# Side-chain changes in an antibody Fv directed at a glutaredoxin domain

Exposed aromatic rings, charged side chains and loop backbone lie close together at this site on a glutaredoxin domain-containing protein. A binder must cover the nonpolar surfaces without stranding polar groups away from water. All structures and binding effects described here were predicted by computation, not measured.

Target sequence: MSTPVEFYWRPGCGFCMALRAGLERAGLPFTEVNIWEEPGAAERVREVANGNETVPTVFVGPAAMVNPSVDEVLTAVREHAPELL

Starting Fv: VH: QVQLVESGGGVVRPGRSLRLSCAASGFTFSSYGMNWVRQAPGKGLEWVAFIAAGRNYRYYRDSVKGRFTISRDDSKNTLYLQMNSLRTEDTAVYYCARDAYDDYNYSGDDDDEAVWGLGTTVTVSS VL: DIVMTQSPLSLSVTPGEPASISCRSSQSIRHMEDISELDWYLQKPGHSPQLLIYLLSNLASGVPDRFSGSGSGTEYTLKISRVEAEDVGVYYCMQNLRLPFTFGQGTKLEIK

Structure prediction before any mutation:
Amino acid sequence: MSTPVEFYWRPGCGFCMALRAGLERAGLPFTEVNIWEEPGAAERVREVANGNETVPTVFVGPAAMVNPSVDEVLTAVREHAPELL
Amino acid sequence: QVQLVESGGGVVRPGRSLRLSCAASGFTFSSYGMNWVRQAPGKGLEWVAFIAAGRNYRYYRDSVKGRFTISRDDSKNTLYLQMNSLRTEDTAVYYCARDAYDDYNYSGDDDDEAVWGLGTTVTVSS
Amino acid sequence: DIVMTQSPLSLSVTPGEPASISCRSSQSIRHMEDISELDWYLQKPGHSPQLLIYLLSNLASGVPDRFSGSGSGTEYTLKISRVEAEDVGVYYCMQNLRLPFTFGQGTKLEIK
């Protein structure tokens, strides 16, 4: 529960770089998960992305967001982990 | 202008080593993932290795894993490929290639695109 | 490994006529909705490959709009609405969703 925001990404993904930069500018703490390194990580993404390995994918507690905007992530944080704001 | 220039190719016998270099200019080298791609004479393109931007993540095709090492020196804007235990099937033109930087949602407005060097030729023969 | 299969392997076209090159992946390379991690490259005779299209349908800088890319899932197409002499060379599709990154075997385009 101490880091309820998980940022699933892979190297060489421009969408991932853009979202990470936006989350960092917003001052949001999050855990990074490289789907090419962590066992089972790509499978977790496929479970919420209709079988696709779509990154970035963000989990905020029970919420899963595929390729979200910064505002979508922050909205989920206000609902599920407001203590991070 | 973005430019990649490979060097270090040559003719060697099987079992020997070569080190390829790729000098980069015209862009922020440390911000891009970099690849080596090869093309055997008269054949198609084959991905060899990838190294992530600013991080020590390195990935290889299976046939070179354990023999080749990709590395980068961001202070010198240079990508390397150390090729050990060379085999005749490693004979190819070797290209370095910069990943496209997707500026769709990224604040950088550079004209990001994959860019390839001119290639350097490695010939492994007895 | 994701196998990329191109068709045809060779294509001979009269200048001004359209051309179409197909690329099929052994697994889905769809990233999301209308985006797949599929690039198209052209290798002109005597040159290194150059990017034409990235992320399925985005034209690389300086590439004329007579080139287009489309497809979804496992089926992808590069189209040239009017072939010009400068379009000769070998066309490769490439997936960069999953390691190892893989290319199609190439399609040679020639002018009749």

Numbering is sequential along each chain. Binder residues carry VH or VL, and all others belong to the target.

Initially, CDR-H2 lay against target W9, P11, W36 and E37, while CDR-H3 met the helix bearing F15, M17 and A18. The light chain covered F15, W36 and T54 and formed salt bridges to R10 and E53. Each trial was compared with the working design, the best variant up to that point.

## 1. VH N105L

VH N105L, in CDR-H3, left predicted binding essentially unchanged. Neither asparagine nor leucine held a steady target contact, so the added hydrocarbon apparently had nothing to cover. The starting Fv remained the working design.

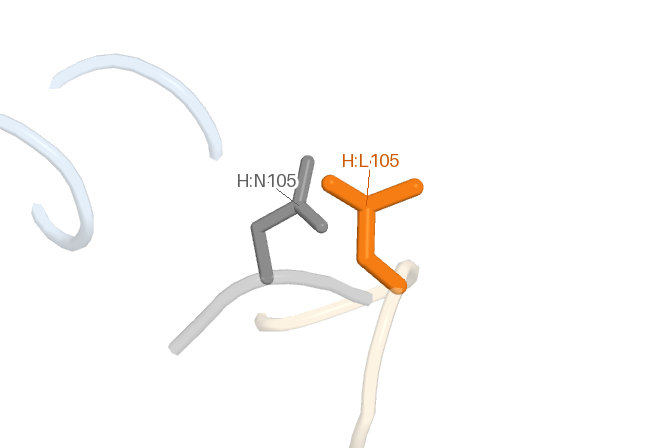
VH N105L is shown with the old binder overlaid on the new pose and no target residue near enough to draw, in the close-up scheme of gray for old side chains, orange for new and blue for the target. The close-ups each come from a single predicted structure, whose polar contacts are dashed; the text follows the consensus of the predictions, so the two can differ.

## 2. VL S28W

With VL S28W in CDR-L1, the design ranked about the same. Serine had no stable target partner, and even the bulky indole only grazed target N52. The change was not kept.

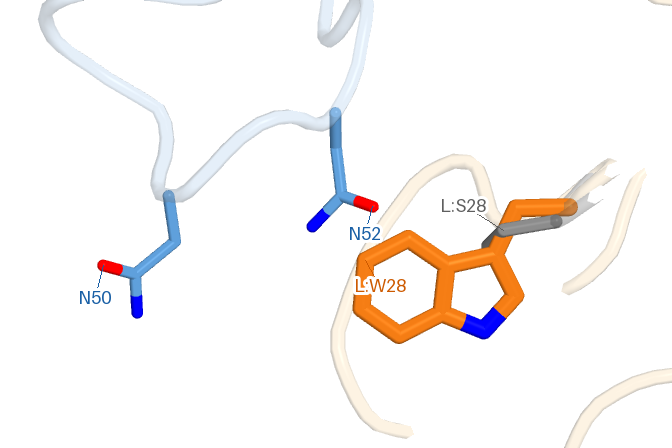
VL S28W is shown with target N50 and N52.

## 3. VH D103Y and VL L99P

Together, VH D103Y in CDR-H3 and VL L99P in CDR-L3 greatly improved predicted binding. Where aspartate had made no steady contact, tyrosine lay against target W9 and M17, with a backbone hydrogen bond to R20. Proline retained leucine's contact with W36.

Elsewhere, VH Y101 reached G14, VL E37 settled against R10, and VL L97 gained a backbone hydrogen bond to W36, while VL N96 lost its bond to R10. An aromatic ring plausibly suited the nonpolar patch, and proline may have stiffened its loop, but their contributions were not separated. Both were carried forward.

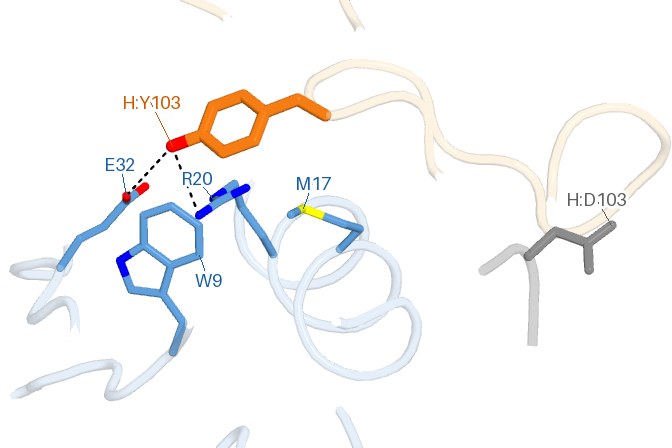
VH D103Y is shown with target W9, M17, R20 and E32, the old binder overlaid on the new pose.

## 4. VH Y57N and VL P99L

VH Y57N in CDR-H2, combined with the reversion VL P99L, scored far below the working design. Asparagine exchanged tyrosine's packing against target W9, N34 and E37 for a hydrogen bond to E37. Leucine still met W36, but the backbone bond from VL L97 to W36 disappeared, suggesting an altered loop shape. Either change could have been responsible, and neither was kept.

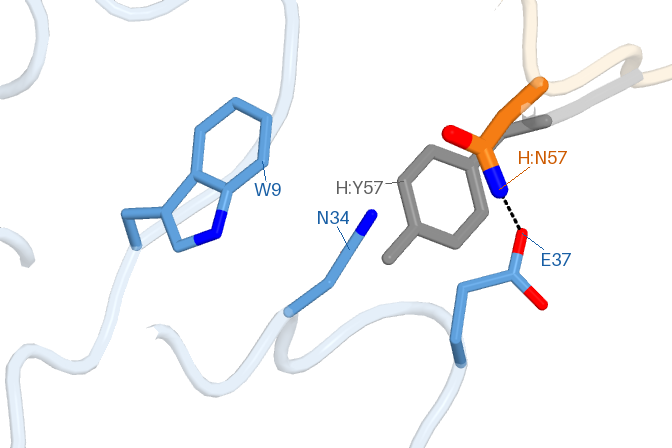
VH Y57N is shown beside target W9, N34 and E37.

## 5. VH Y59L, VL L55D and VL P99G

The combination of VH Y59L in CDR-H2, VL L55D in CDR-L2 and VL P99G ranked far lower. Tyrosine had hydrogen-bonded to target N34 and E37 and rested against W36, leucine had covered F15, and proline had met W36. None of the replacements held a steady contact. Losses across both polar and aromatic surfaces probably explained the drop, although no change was isolated. All were discarded.

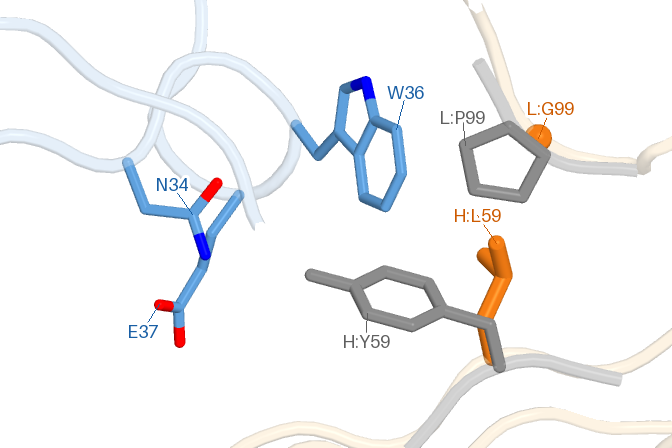
VH Y59L and VL P99G are shown with target N34, W36 and E37.

## 6. VH Y103W and VL L97V

Predicted binding was reduced by VH Y103W together with VL L97V in CDR-L3. Tryptophan touched target W9, P11 and M17 but lacked the backbone hydrogen bond to R20, and nearby VH Y101 lost G12. Valine preserved the backbone bond to W36. The larger ring may have displaced CDR-H3, though a cost from valine could not be excluded. Neither was retained.

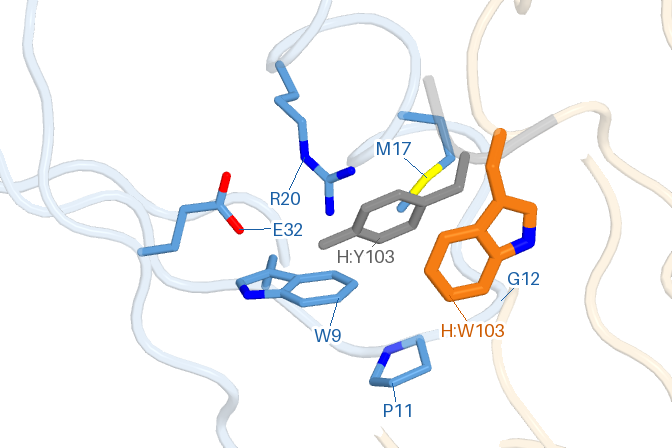
VH Y103W is shown among target W9, P11, G12, M17, R20 and E32.

## 7. VH F50N, VH Y101F and VL R98K

VH F50N in CDR-H2, VH Y101F in CDR-H3 and VL R98K in CDR-L3 were jointly computed to be unfavorable. Asparagine gave up the contact with target P11. Phenylalanine lay against M17 instead of G12, C13 and G14, suggesting that tyrosine's hydroxyl had helped position the ring. Lysine reproduced arginine's W36 contact and E53 salt bridge, and likewise sat near positively charged R46. The working design stood.

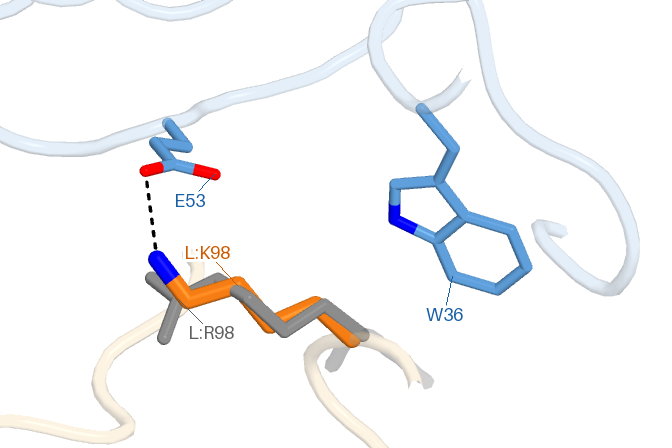
VL R98K is shown with target W36 and E53.

## 8. VH Y101W and VL P99G

The pairing of VH Y101W with VL P99G was far inferior by the score. Tryptophan still covered target G12 through G14 and added M17, but glycine scarcely reached W36, and VH Y59 lost its hydrogen bonds to N34 and E37. Added bulk in one loop or flexibility in the other may have disturbed the fit. Both changes were dropped.

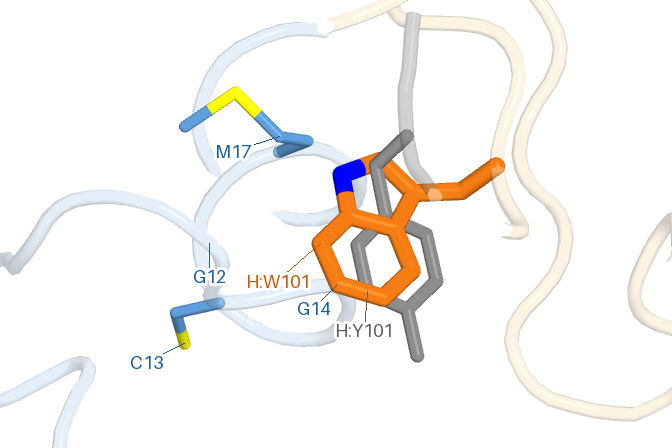
VH Y101W is shown beside target G12, C13, G14 and M17.

## 9. VL R30T and VL I35L

Predicted binding was about unchanged after VL R30T and VL I35L, both in CDR-L1. Threonine met target N52 as arginine had, and leucine replaced isoleucine against F15. These contacts appeared to tolerate different side-chain shapes. The pair was not adopted.

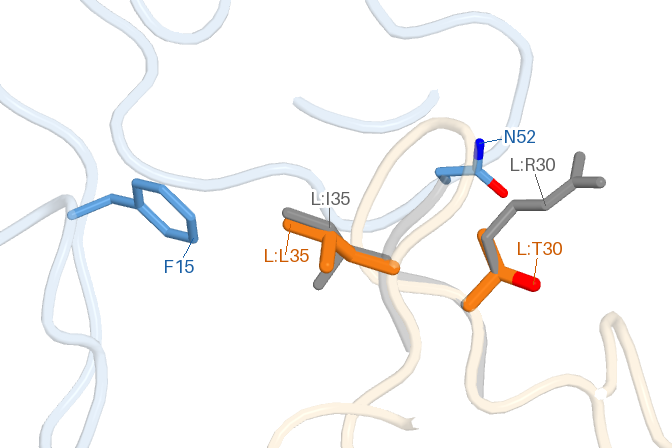
VL R30T and VL I35L are shown with target F15 and N52.

## 10. VL R30G

VL R30G alone ranked lower. Glycine only brushed target N52, while packing was lost between VH Y106 and M17 and between VL E37 and R10. Given the tolerance of threonine in trial 9, the position probably needed a side chain for contact or backbone restraint more than a positive charge. Arginine stayed.

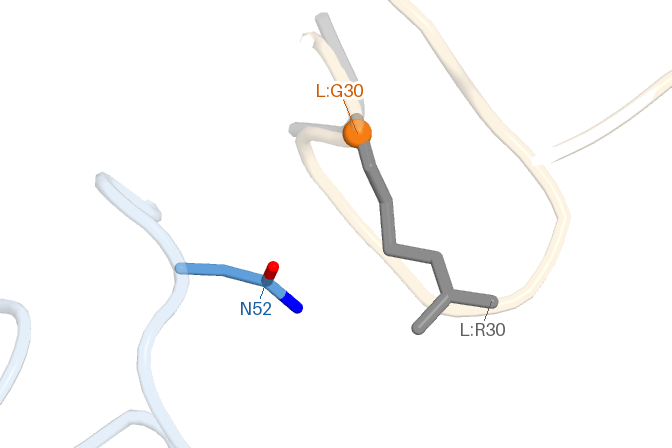
VL R30G is shown beside target N52.

## 11. VH G108L

VH G108L, in CDR-H3, scored above the working design. Glycine had offered no steady contact, whereas leucine rested on F15 and A18 of the target helix. Burial of this nonpolar surface was the likely benefit, in contrast to the unpartnered leucine of trial 1. The change was carried forward.

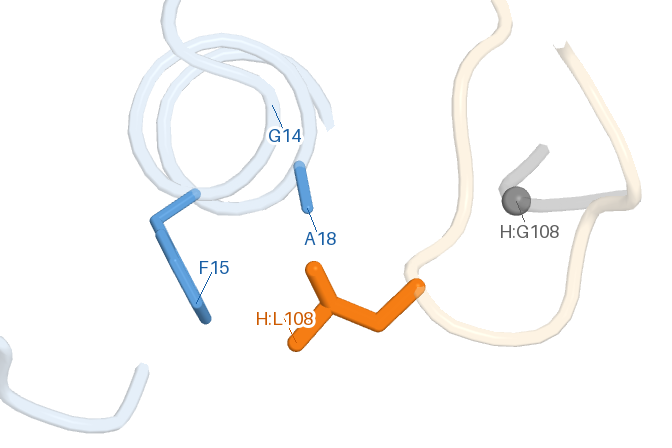
VH G108L is shown with target G14, F15 and A18.

## 12. VH A100L, VL E37D and VL L97I

The design ranked higher with VH A100L in CDR-H3, VL E37D in CDR-L1 and VL L97I in CDR-L3. The shorter aspartate kept the salt bridge to target R10 without glutamate's packing, and isoleucine kept the backbone bond to W36. VH position 100 had no steady target contact before or after.

VL H31 gained a hydrogen bond to R10 and left F15, while VL L55 met F15 and VH Y57 met W9. A better polar arrangement around R10 was one possible explanation, but no single change could be credited. All three entered the working design.

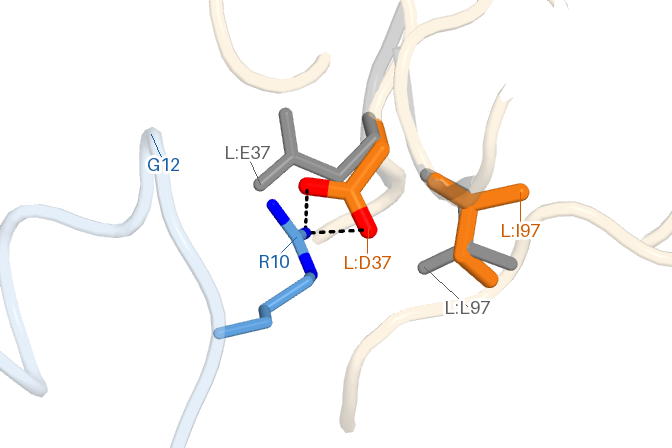
VL L97I and VL E37D are shown with target R10 and G12.

## 13. VH D99L

VH D99L, in CDR-H3, greatly reduced predicted binding. Aspartate had only grazed target G12, and leucine made no steady contact, yet the pose shifted. VH Y101 lost C13 and G14, and VH Y103 lost W9. New contacts, including a salt bridge from VH R55 to E32, did not compensate. Aspartate may have supported the loop's conformation, and it was retained.

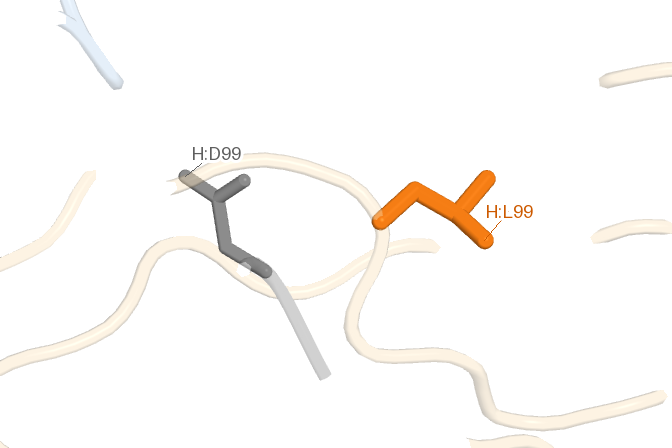
VH D99L is shown with the old binder overlaid on the new pose and no target residue close enough to draw.

## 14. VL M32N and VL N96S

VL M32N in CDR-L1 with VL N96S in CDR-L3 scored below the working design. Methionine had fitted against target F15, T54 and N67, whereas the shorter, polar asparagine merely skimmed N52 and T54. VL position 96 stayed marginally in touch with R10 and W36, and VL H31 lost its bond to R10. Lost methionine packing was a plausible but unisolated cause. Neither change was kept.

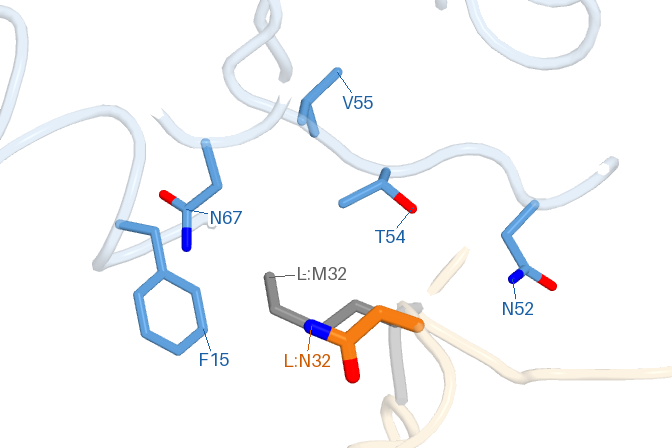
VL M32N is shown among target F15, N52, T54, V55 and N67.

## 15. VH Y57N

On its own, VH Y57N ranked about level with the working design. A hydrogen bond to target E37 again replaced ring contacts with W9, N34 and E37. This pointed to VL P99L as the likelier liability in trial 4, although the background had since changed. Tyrosine stayed.

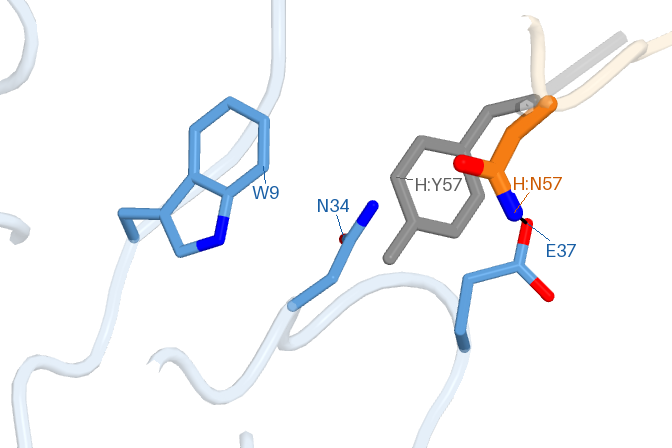
VH Y57N is shown with target W9, N34 and E37.

## 16. VH Y57M

VH Y57M was computed to be roughly neutral. Methionine kept the contact with target W9 but gave up N34 and E37. With asparagine also tolerated, this position seemed to depend on no particular interaction. The change was not adopted.

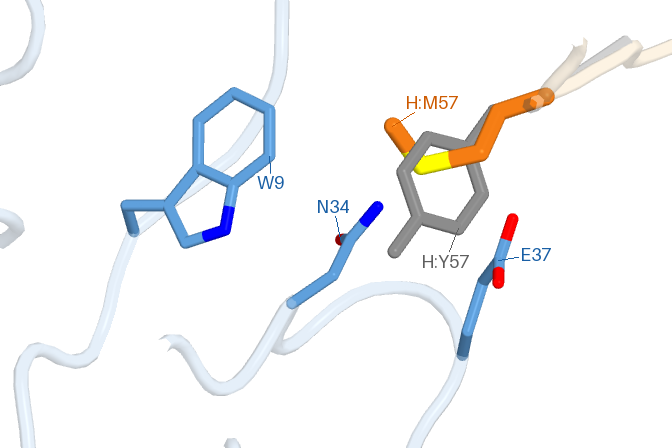
VH Y57M is shown beside target W9, N34 and E37.

## 17. VH F50N

VH F50N alone left predicted binding about unchanged. The ring's contact with target P11 disappeared, as did the bond from VL H31 to R10, so neither appeared essential, weakening the explanation offered for trial 12. The decline in trial 7 more likely involved its other changes, especially VH Y101F, though the backgrounds differed. Phenylalanine stayed.

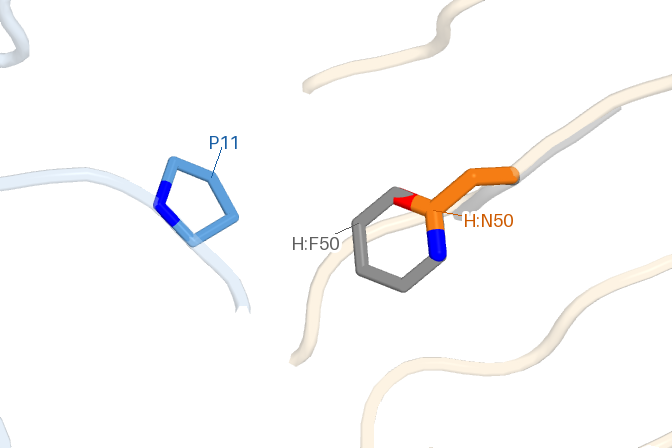
VH F50N is shown with target P11.

## The final design and the target's preferences

The best design was that of trial 12, which ranked far higher than the start and had a confidently predicted interface. It carried VH A100L, VH D103Y, VH G108L, VL E37D, VL L97I and VL L99P.

Final Fv: VH: QVQLVESGGGVVRPGRSLRLSCAASGFTFSSYGMNWVRQAPGKGLEWVAFIAAGRNYRYYRDSVKGRFTISRDDSKNTLYLQMNSLRTEDTAVYYCARDLYDYYNYSLDDDDEAVWGLGTTVTVSS VL: DIVMTQSPLSLSVTPGEPASISCRSSQSIRHMEDISDLDWYLQKPGHSPQLLIYLLSNLASGVPDRFSGSGSGTEYTLKISRVEAEDVGVYYCMQNIRPPFTFGQGTKLEIK

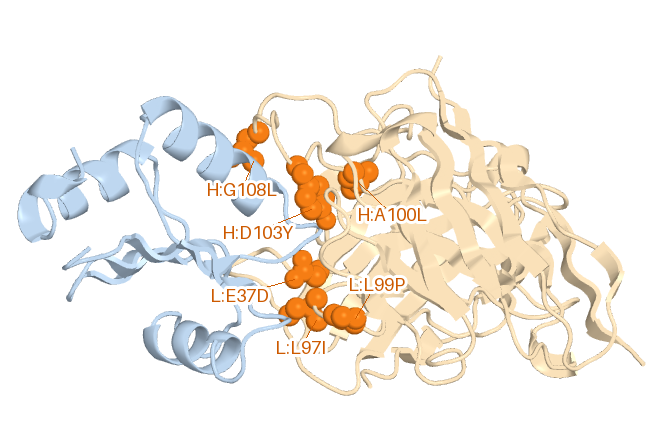
The final complex is shown with the target pale blue, the binder pale orange and side chains differing from the start as orange spheres.

The predictions favored tyrosines at VH 101 and VH 103, over target G12 through G14 and the W9/M17 patch, and nonpolar side chains around F15, notably VH L108 and VL M32. Beside W36 they favored VL P99 and a hydrogen-bonding aromatic, VH Y59. Charge was matched by VL D37 opposite R10 and VL R98 opposite E53. Among these preferences, only VH L108 was isolated by a single change.

VH 50 and VH 57 tolerated substitution, and hydrophobic bulk at VH 105 or VL 28 brought no predicted gain. The predictions argued against glycine at VL 30 or VL 99, short polar replacements around F15, and leucine in place of VH D99, an aspartate that appeared to matter despite scarcely reaching the target.